Interviewer: The target is a HAD family phosphatase from Bacteroidota: MEMLKGIRNIIFDLGGVLLNIDPKKTIEAFGQLGMEQLIGDKGLTYDHEIFYLMEQGKVSPEEFRNGVRSLLPGVVSDDEIDTAWTAMLIDFPAIRVGLIQKLRADFGIYLFSNTNAIHVTKYQSIFRKQHEFEVSSLFEIAFHSNEIGYRKPTPESFQEIIRLSGINPEESLFIDDSLQNVEGAIACGLKGYWLEPGQKVEGIFQEYL

The starting design is a 77-residue minibinder: MSEKERRKEVLRFLLGLFRYAFEDEWNELEEKYSEETGLPPGDPKVLALIFEDYFGELAEENPFYAKLLRAFIEDIQ

Predicted complex (target, then binder):
């Protein structure tokens, strides 16, 4: 509770904080779509800018799908590509939803996620199916990196969400499972809490459970 | 695109997706192995240690990851 002293707003990360994710499911799903059979040629790099460009809104869903389609054998539908790409998005535990609903009585609640348009549509659908109301009702504003044009931990990303929300950073707590993102937030004047590996967000708000 | 180019781009996509999807763990391991070896971040030997650490267990149970690891190791030689 010391972390909440003087706090009026809480900004949550999405993946690995509110939304359970498993990235292996997406990697394996692309393998299953036909990429596994193409593994074995030499001459590699281990980095691909397309994912980071999507998080900045610089690559559209259709550009991403066409890029993937060009790599795969045969005809692959948009739905098959999107299913593989979103396979990593698992669920929203009910205890976390209830936590946010209780925190809203005392705090301004915000979301800030490094994400892309395909994942935004999917996580909204997962939530609606699981909890039968719109996830947007949990937050004053849900910030998505692809929509604001900046990804965490850049200074521009935190400066932009502070500007758009009008929050006082000295009274605002940023919670993220990425230490680099927490450090970036602190450098911009926010209070920060690093949700360390193995910690659950509901475990740090015991009084609100 | 030639078949050879397609195969390179598929592997780049999959390894790039891995690095992207596990960005925090990747950065942590890269710092760890760069420090342990005395080699700079991005050095092929550092990258090999990262892939072996993370893929090693997966590769034993899933031939997909074994193919990825083998392709990467062959590339850095």
């Amino acid at each position: 509770m010391e972390m909440l002293k003087g706090i009026r707003n809480i900004i949550f990360d999405l993946g690995g904080v509110l939304l359970n994710i498993d990235p292996k499911k997406t990697i394996e799903a692309f393998g299953q779509l036909g990429m596994e059979q193409l593994i074995g040629d030499k001459g590699l790099t281990y980095d691909h800018e397309i994912f980071y460009l999507m998080e900045q809104g610089k690559v559209s869903p259709e550009e991403f799908r066409n890029g993937v389609r060009s790599l795969l054998p045969g005809v692959v539908s948009d739905d098959e590509i999107d299913t593989a790409w979103t396979a990593m998005l698992i669920d929203f535990p009910a205890i976390r939803v209830g936590l946010i609903q209780k925190l809203r009585a005392d705090f301004g609640i915000y979301l800030f996620s490094n994400t892309n348009a395909i994942h935004v549509t999917k996580y909204q659908s997962i939530f609606r199916k699981q909890h039968e109301f719109e996830v947007s009702s949990l937050f004053e504003i849900a910030f998505h990196s692809n929509e604001i044009g900046y990804r965490k931990p850049t200074p521009e990303s935190f400066q932009e969400i502070i500007r758009l929300s009008g929050i006082n950073p000295e009274e605002s707590l940023f919670i993220d499972d990425s230490l680099q993102n927490v450090e970036g937030a602190i450098a911009c004047g926010l209070k920060g809490y690093w949700l360390e590996p193995g910690q659950k967000v509901e475990g740090i708000f015991q009084e609100y459970l | 695109m030639s078949e050879k180019e397609r195969r390179k781009e598929v592997l780049r996509f999959l390894l790039g997706l891995f690095r992207y999807a596990f960005e925090d763990e990747w950065n942590e391991l890269e710092e760890k192995y760069s420090e342990e070896t005395g080699l700079p971040p991005g050095d092929p030997k550092v990258l090999a240690l990262i892939f072996e650490d993370y893929f090693g267990e997966l590769a034993e149970e899933n031939p997909f990851y074994a193919k990825l690891l083998r392709a990467f190791i062959e590339d850095i030689q």

Where do they meet?

Designer: The binder's first helix lies across a hydrophobic patch that includes the target's Ile27, Phe30, Met35 and Phe51, and its third helix helps cover the target loop from Ile39 to His48. Every structure and outcome here is a computed prediction, with no laboratory measurement behind it.

Interviewer: With that design as the baseline, take L14K and Y20F. The binder's Leu14 rests on the target's Met35 and Ile39. Its Tyr20 lies against the target's Phe51, Tyr52, Glu55 and Trp85, hydrogen-bonding to Glu55.

Designer: Predicted binding is sharply reduced, and no reliable pose emerges. Lysine brings charge into a greasy spot, and phenylalanine lacks the hydroxyl for Glu55. Either could be responsible.

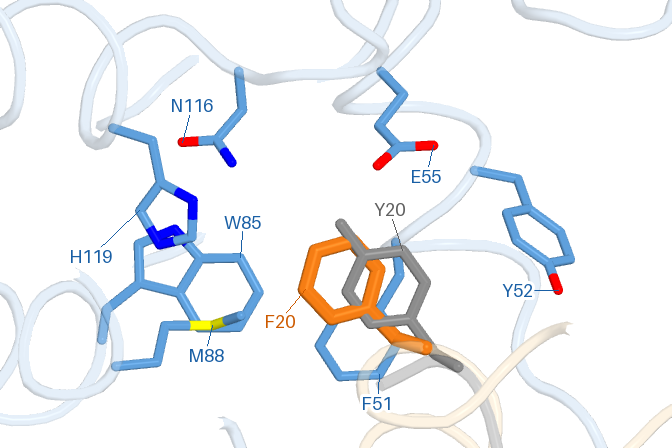
Y20F near the target's Phe51, Tyr52, Glu55 and Trp85, with the old side chain gray, the new one orange and target residues blue. Here and below, any dashes link polar atoms that lie close in one sampled model; the text follows the consensus of the predictions, so the two can differ.

Interviewer: What about V10L with E23M? The binder's Val10 touches the target's Met35 and Leu38, and its Glu23 forms a salt bridge with the target's Arg151.

Designer: This is a much poorer predicted binder, with no dependable placement. Methionine cannot form the salt bridge, and leucine may crowd a space that fits valine.

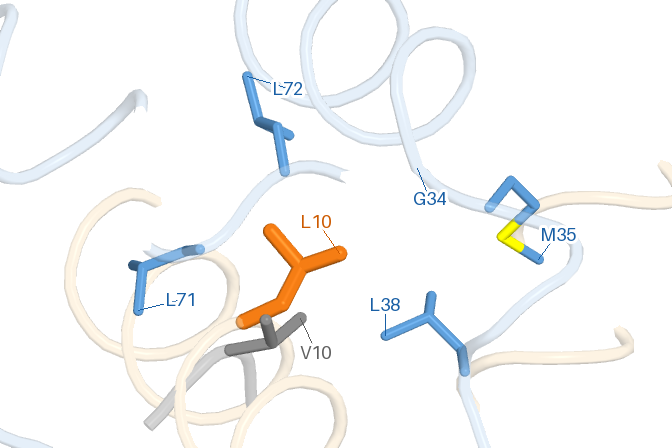
V10L beside the target's Met35, Leu38 and Leu71.

Interviewer: And G16N? The binder's Gly16 only grazes the target's Tyr46, Asp47, His48 and Phe51.

Designer: Predicted binding is essentially unchanged, so the baseline stays. Asparagine hydrogen-bonds to the backbone of the target's Asp47 and His48 and meets His48 and Phe51, while the binder's Phe13 loses His48. The new bonds may merely repay the cost of shedding water.

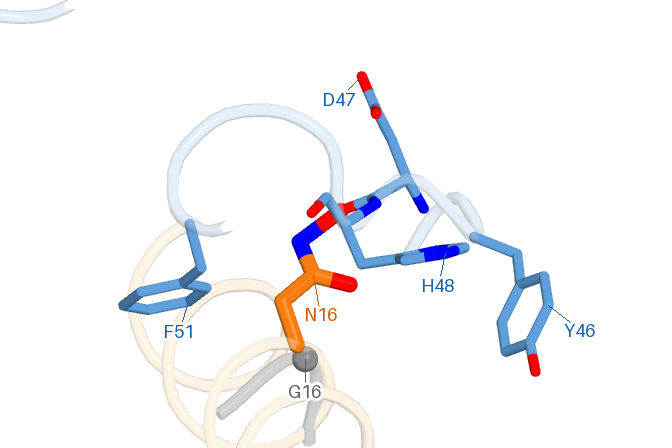
G16N with the target's Tyr46, Asp47, His48 and Phe51.

Interviewer: How does Y20M fare, replacing the binder's ring that contacts the target's Phe51, Tyr52, Glu55 and Trp85?

Designer: It is predicted to be very harmful, leaving the pose uncertain. This single mutation suggests that a flexible hydrophobic chain cannot replace tyrosine's flat ring and its hydrogen bond to the target's Glu55.

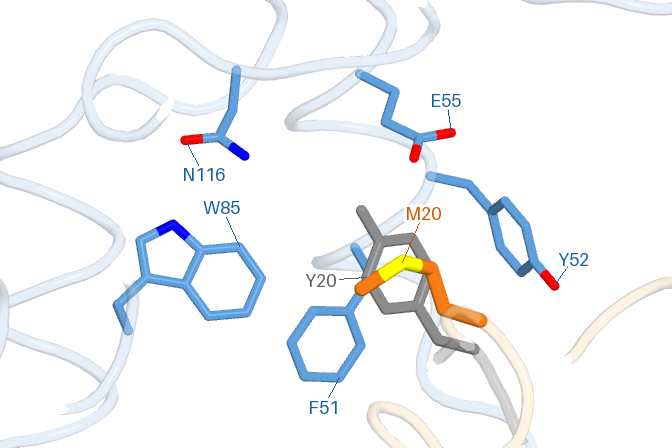
Y20M among the target's Phe51, Tyr52, Glu55 and Trp85.

Interviewer: Consider A21E with E23W. The binder's Ala21 sits on the target's Pro23, and its Glu23 pairs with the target's Arg151.

Designer: Predicted binding is greatly reduced, and the binder finds no convincing position. Placing a carboxylate against a nonpolar surface and trading a salt bridge for a bulky ring are both plausible causes.

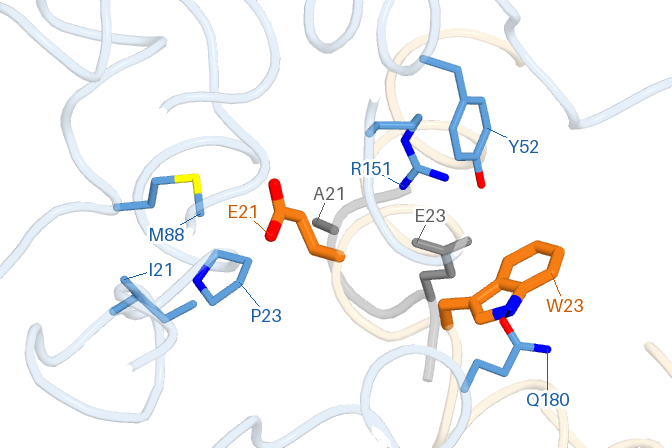
A21E and E23W near the target's Pro23, Tyr52, Met88 and Arg151.

Interviewer: Next come K8L and N62A. The binder's Lys8 leans on the target's Lys42, and its loop residue Asn62 brushes the target's Glu28.

Designer: The pair is predicted to be harmful. Leucine still meets the target's Lys42, while alanine has no lasting contact. The binder's Asp75 loses a hydrogen bond to the target's Leu44 backbone, which may matter, though the binder also gains packing on the target's Tyr46 and Lys42.

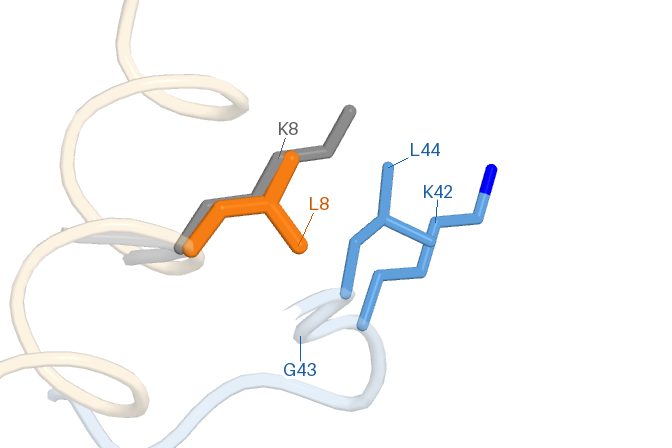
K8L beside the target's Lys42, Gly43 and Leu44.

Interviewer: What happens with F13W and L17D? The binder's Phe13 nestles among target residues including Phe30, Met35, Phe51 and Leu71. Its Leu17 contacts the target's Thr26, Ile27, Phe30, Phe51 and Trp85.

Designer: They give a far poorer predicted binder without a trustworthy pose. Tryptophan may be too large for the pocket, and aspartate would bury a charge among hydrophobic side chains.

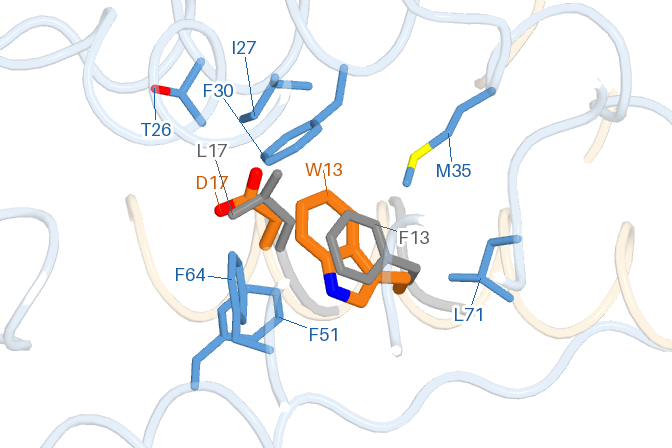
F13W and L17D amid the target's Ile27, Phe30, Met35, Phe51 and Leu71.

Interviewer: On the binder's third helix, Tyr65 touches and hydrogen-bonds to the target's Glu28. What does Y65F do?

Designer: Predicted binding is improved, and this becomes the baseline. Phenylalanine gives up the hydrogen bond but lies against the target's Lys24 and Ile27 as well as Glu28. Broader nonpolar contact probably outweighs the hydroxyl here. Elsewhere, the binder's Arg12 swaps a hydrogen bond to the backbone of the target's Asp47 for a salt bridge with its side chain.

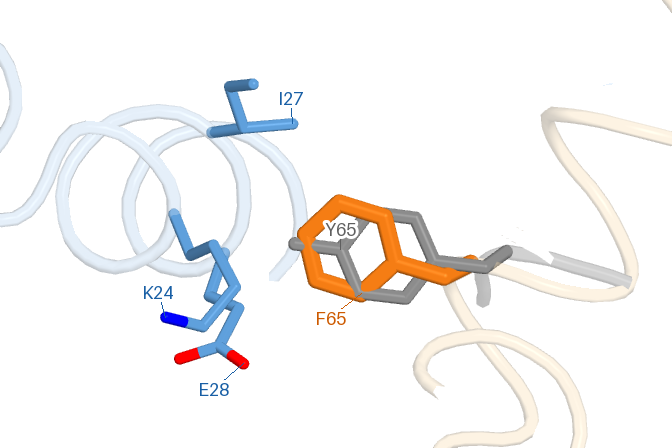
Y65F with the target's Lys24, Ile27 and Glu28.

Interviewer: Keeping Phe65 in the binder, add F13L and Y20L. Its Phe13 occupies the pocket by the target's Phe30 and Met35, and its Tyr20 meets the target's Phe51, Tyr52 and Glu55.

Designer: Together they are predicted to be severely harmful, with no clear binding arrangement. Leucine may underfill both sites, and it cannot hydrogen-bond to the target's Glu55. The earlier methionine result suggests that losing the tyrosine could be enough.

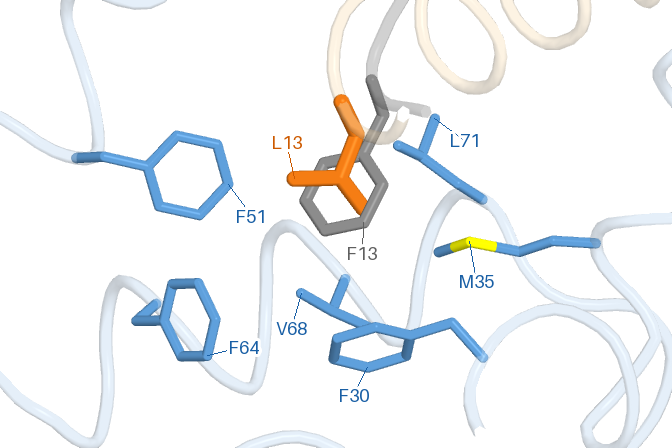
F13L among the target's Phe30, Met35, Phe51, Phe64, Val68 and Leu71.

Interviewer: How about N27Y with L58K? The binder's Asn27 is in faint contact with the target's Gln180, and its Leu58 rests on the target's Lys24.

Designer: Predicted binding is strongly reduced. Tyrosine settles on the target's Gln180, and the new lysine still touches its Lys24, so the like charges may repel. The binder's Arg12 also loses its salt bridge to the target's Asp47, though the binder's Arg19 picks one up. The contacts don't fully explain so large a drop.

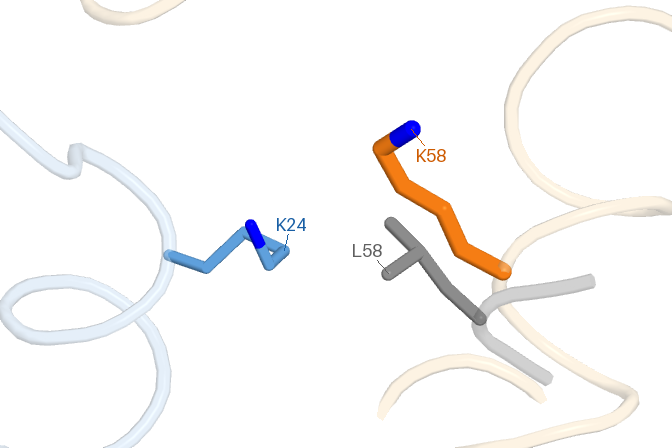
L58K next to the target's Lys24.

Interviewer: Now L17Q and A71V. The binder's Leu17 sits against the target's Ile27, Phe30, Phe51 and Trp85, and its Ala71 skims the target's Ile39 and Gly40.

Designer: The result is a much poorer predicted binder whose placement is unresolved. A polar amide probably suits that hydrophobic pocket badly, though valine could also crowd the target's loop or strain the binder's helix.

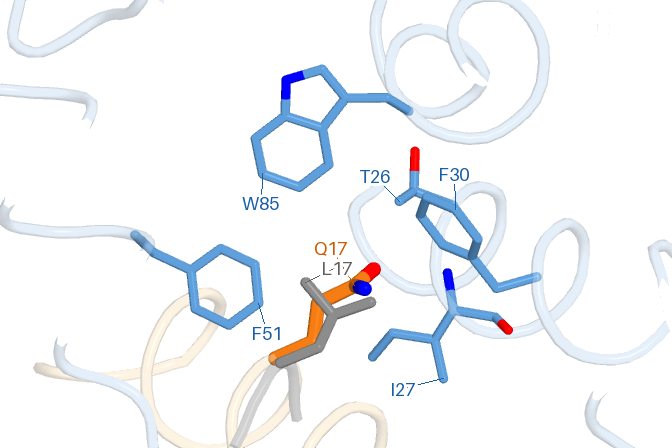
L17Q near the target's Thr26, Ile27, Phe30, Phe51 and Trp85.

Interviewer: What of L11T with A21L? The binder's Leu11 lightly touches the target's Ile39, Lys42 and Leu44, and its Ala21 contacts the target's Pro23.

Designer: This pair is predicted to be helpful and joins Y65F in the baseline. Threonine hydrogen-bonds to the target's Gly40 backbone, and leucine reaches the target's Thr26, Ile27 and Met88 along with Pro23. The binder's Arg7 shifts its hydrogen bond from the backbone of the target's Leu38 to that of Ile39. A polar partner for the loop and a fuller hydrophobic fit could each contribute.

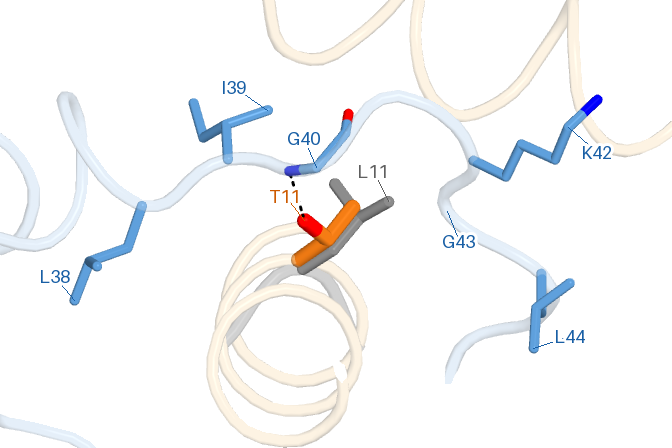
L11T beside the target's Ile39, Gly40, Lys42 and Leu44.

Interviewer: From there, what does L17F do? The binder's Leu17 is still against the target's Ile27, Phe30, Phe51 and Trp85.

Designer: Predicted binding is reduced. The ring keeps those partners and adds the target's Thr26, but the binder's Leu21 loses that same contact. Phenylalanine probably crowds its neighbor, so size seems to matter alongside hydrophobicity.

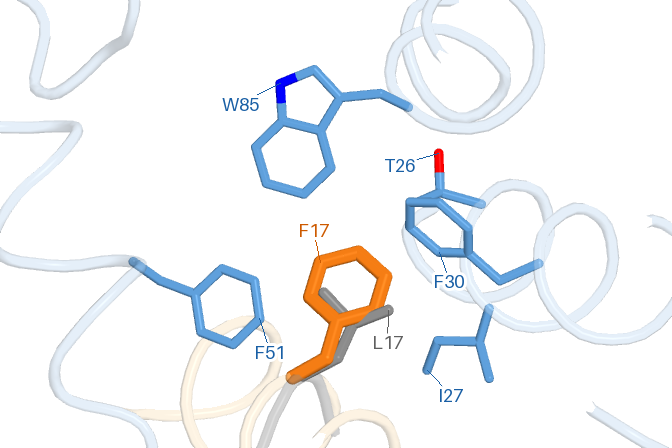
L17F among the target's Thr26, Ile27, Phe30, Phe51 and Trp85.

Interviewer: And G42E, at a binder loop position with no regular target contact?

Designer: It is predicted to be harmless, without enough benefit to replace the baseline. Glutamate stays clear of the target too, which probably explains the result. The binder's Asp24 is no longer close to the target's like-charged Asp177, to no evident advantage.

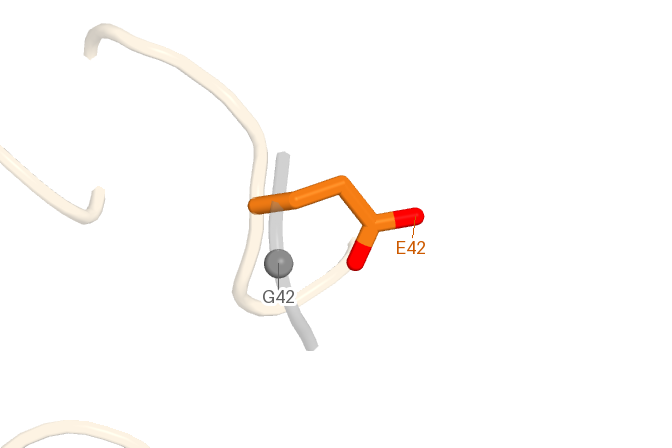
G42E, with no target residue close enough to be drawn.

Interviewer: Suppose G42E comes with I76L. Neither the binder's Gly42 nor its Ile76 engages the target consistently.

Designer: Predicted binding is about unchanged, and neither mutation is kept. Both new side chains remain outside the interface. The binder's Arg7 loses contact with the target's Gly40, apparently at little cost.

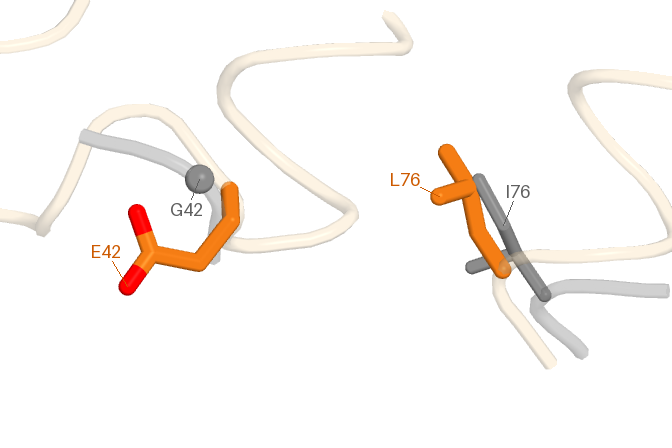
G42E and I76L, with no target residue near enough to appear.

Interviewer: Take F13H with F65L. The binder's Phe13 contacts the target's Phe30, Met35, Phe51, Phe64, Val68 and Leu71, and its Phe65 covers the target's Lys24, Ile27 and Glu28.

Designer: That makes a poorer predicted binder. Histidine loses the target's Phe64 and Val68, and leucine loses its Glu28. Both smaller side chains seem to fill their sites less well, and histidine is more polar, but their effects can't be separated.

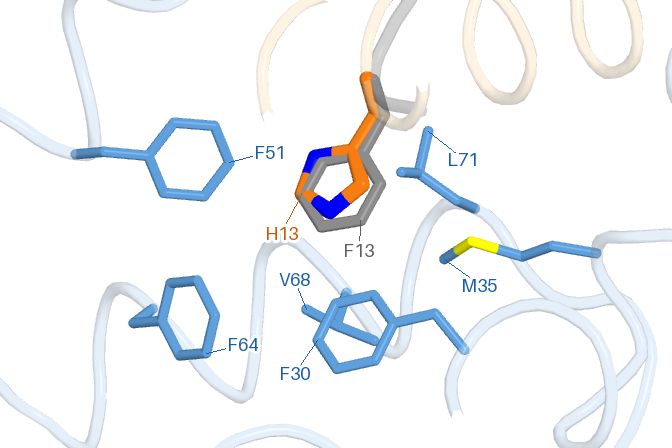
F13H amid the target's Phe30, Met35, Phe51, Phe64, Val68 and Leu71.

Interviewer: What about L17K with E74D? The binder's Leu17 lies in the pocket by the target's Phe30 and Trp85, and its Glu74 just reaches the target's Asp41.

Designer: Predicted binding is drastically reduced, and no credible pose remains. Burying lysine's charge is the likelier cause, consistent with the aspartate and glutamine designs, although each of these carries a second mutation.

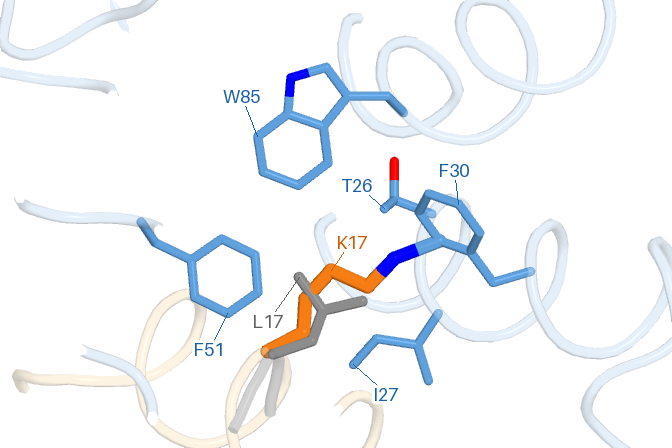
L17K near the target's Thr26, Ile27, Phe30, Phe51 and Trp85.

Interviewer: And K8R? In this baseline, the binder's Lys8 rests on the target's Leu44.

Designer: The swap is predicted to be harmless but no help, so lysine stays. Arginine only brushes the target's Gly43, and the binder's Arg7 slips off the target's Gly40. This edge position seems to accept either long, positive side chain.

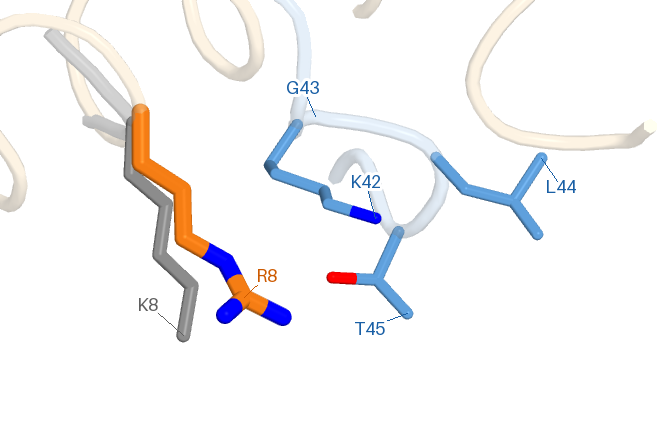
K8R beside the target's Lys42, Gly43, Leu44 and Thr45.

Interviewer: Which design comes out best overall?

Designer: The one carrying L11T, A21L and Y65F, a far better predicted binder than the start, with a confidently modelled interface: MSEKERRKEVTRFLLGLFRYLFEDEWNELEEKYSEETGLPPGDPKVLALIFEDYFGELAEENPFFAKLLRAFIEDIQ

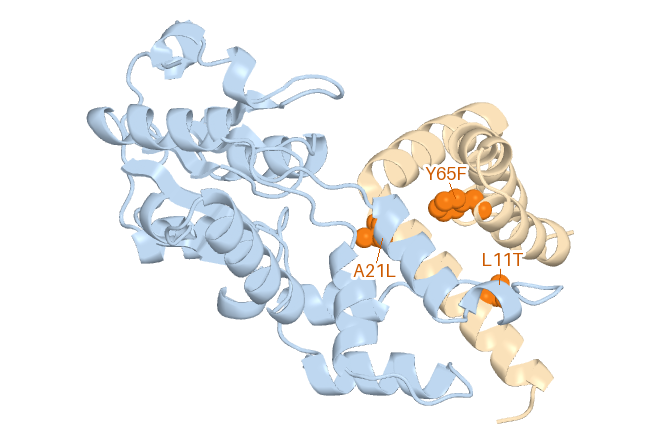
The final complex, with the target pale blue, the binder pale orange and the side chains that differ from the start as orange spheres.

Interviewer: So what does this target want from a binder?

Designer: The predictions favor a closely fitted hydrophobic face on the binder's first helix: Phe13 in the pocket reaching the target's Phe64 and Val68, Leu17 against its Phe30 and Trp85, and Tyr20 offering a ring and a hydrogen bond to its Glu55. Those two binder positions tested singly, 17 and 20, give the firmest evidence, together with position 65, where phenylalanine is favored over tyrosine beside the target's Lys24, Ile27 and Glu28.

As a pair, the binder's Thr11 and Leu21 are also favored, bonding to the target's Gly40 backbone and filling the space by its Pro23 and Met88. Though their roles aren't isolated, the binder's Val10 and Leu14 on the target's Met35, and its Glu23 opposite the target's Arg151, look worth keeping.

The predictions argue against charged or polar groups in the hydrophobic face, extra bulk at binder position 17, replacing the binder's rings at 13 and 20, and probably a positive charge beside the target's Lys24. The mutations away from the interface bring no predicted gain.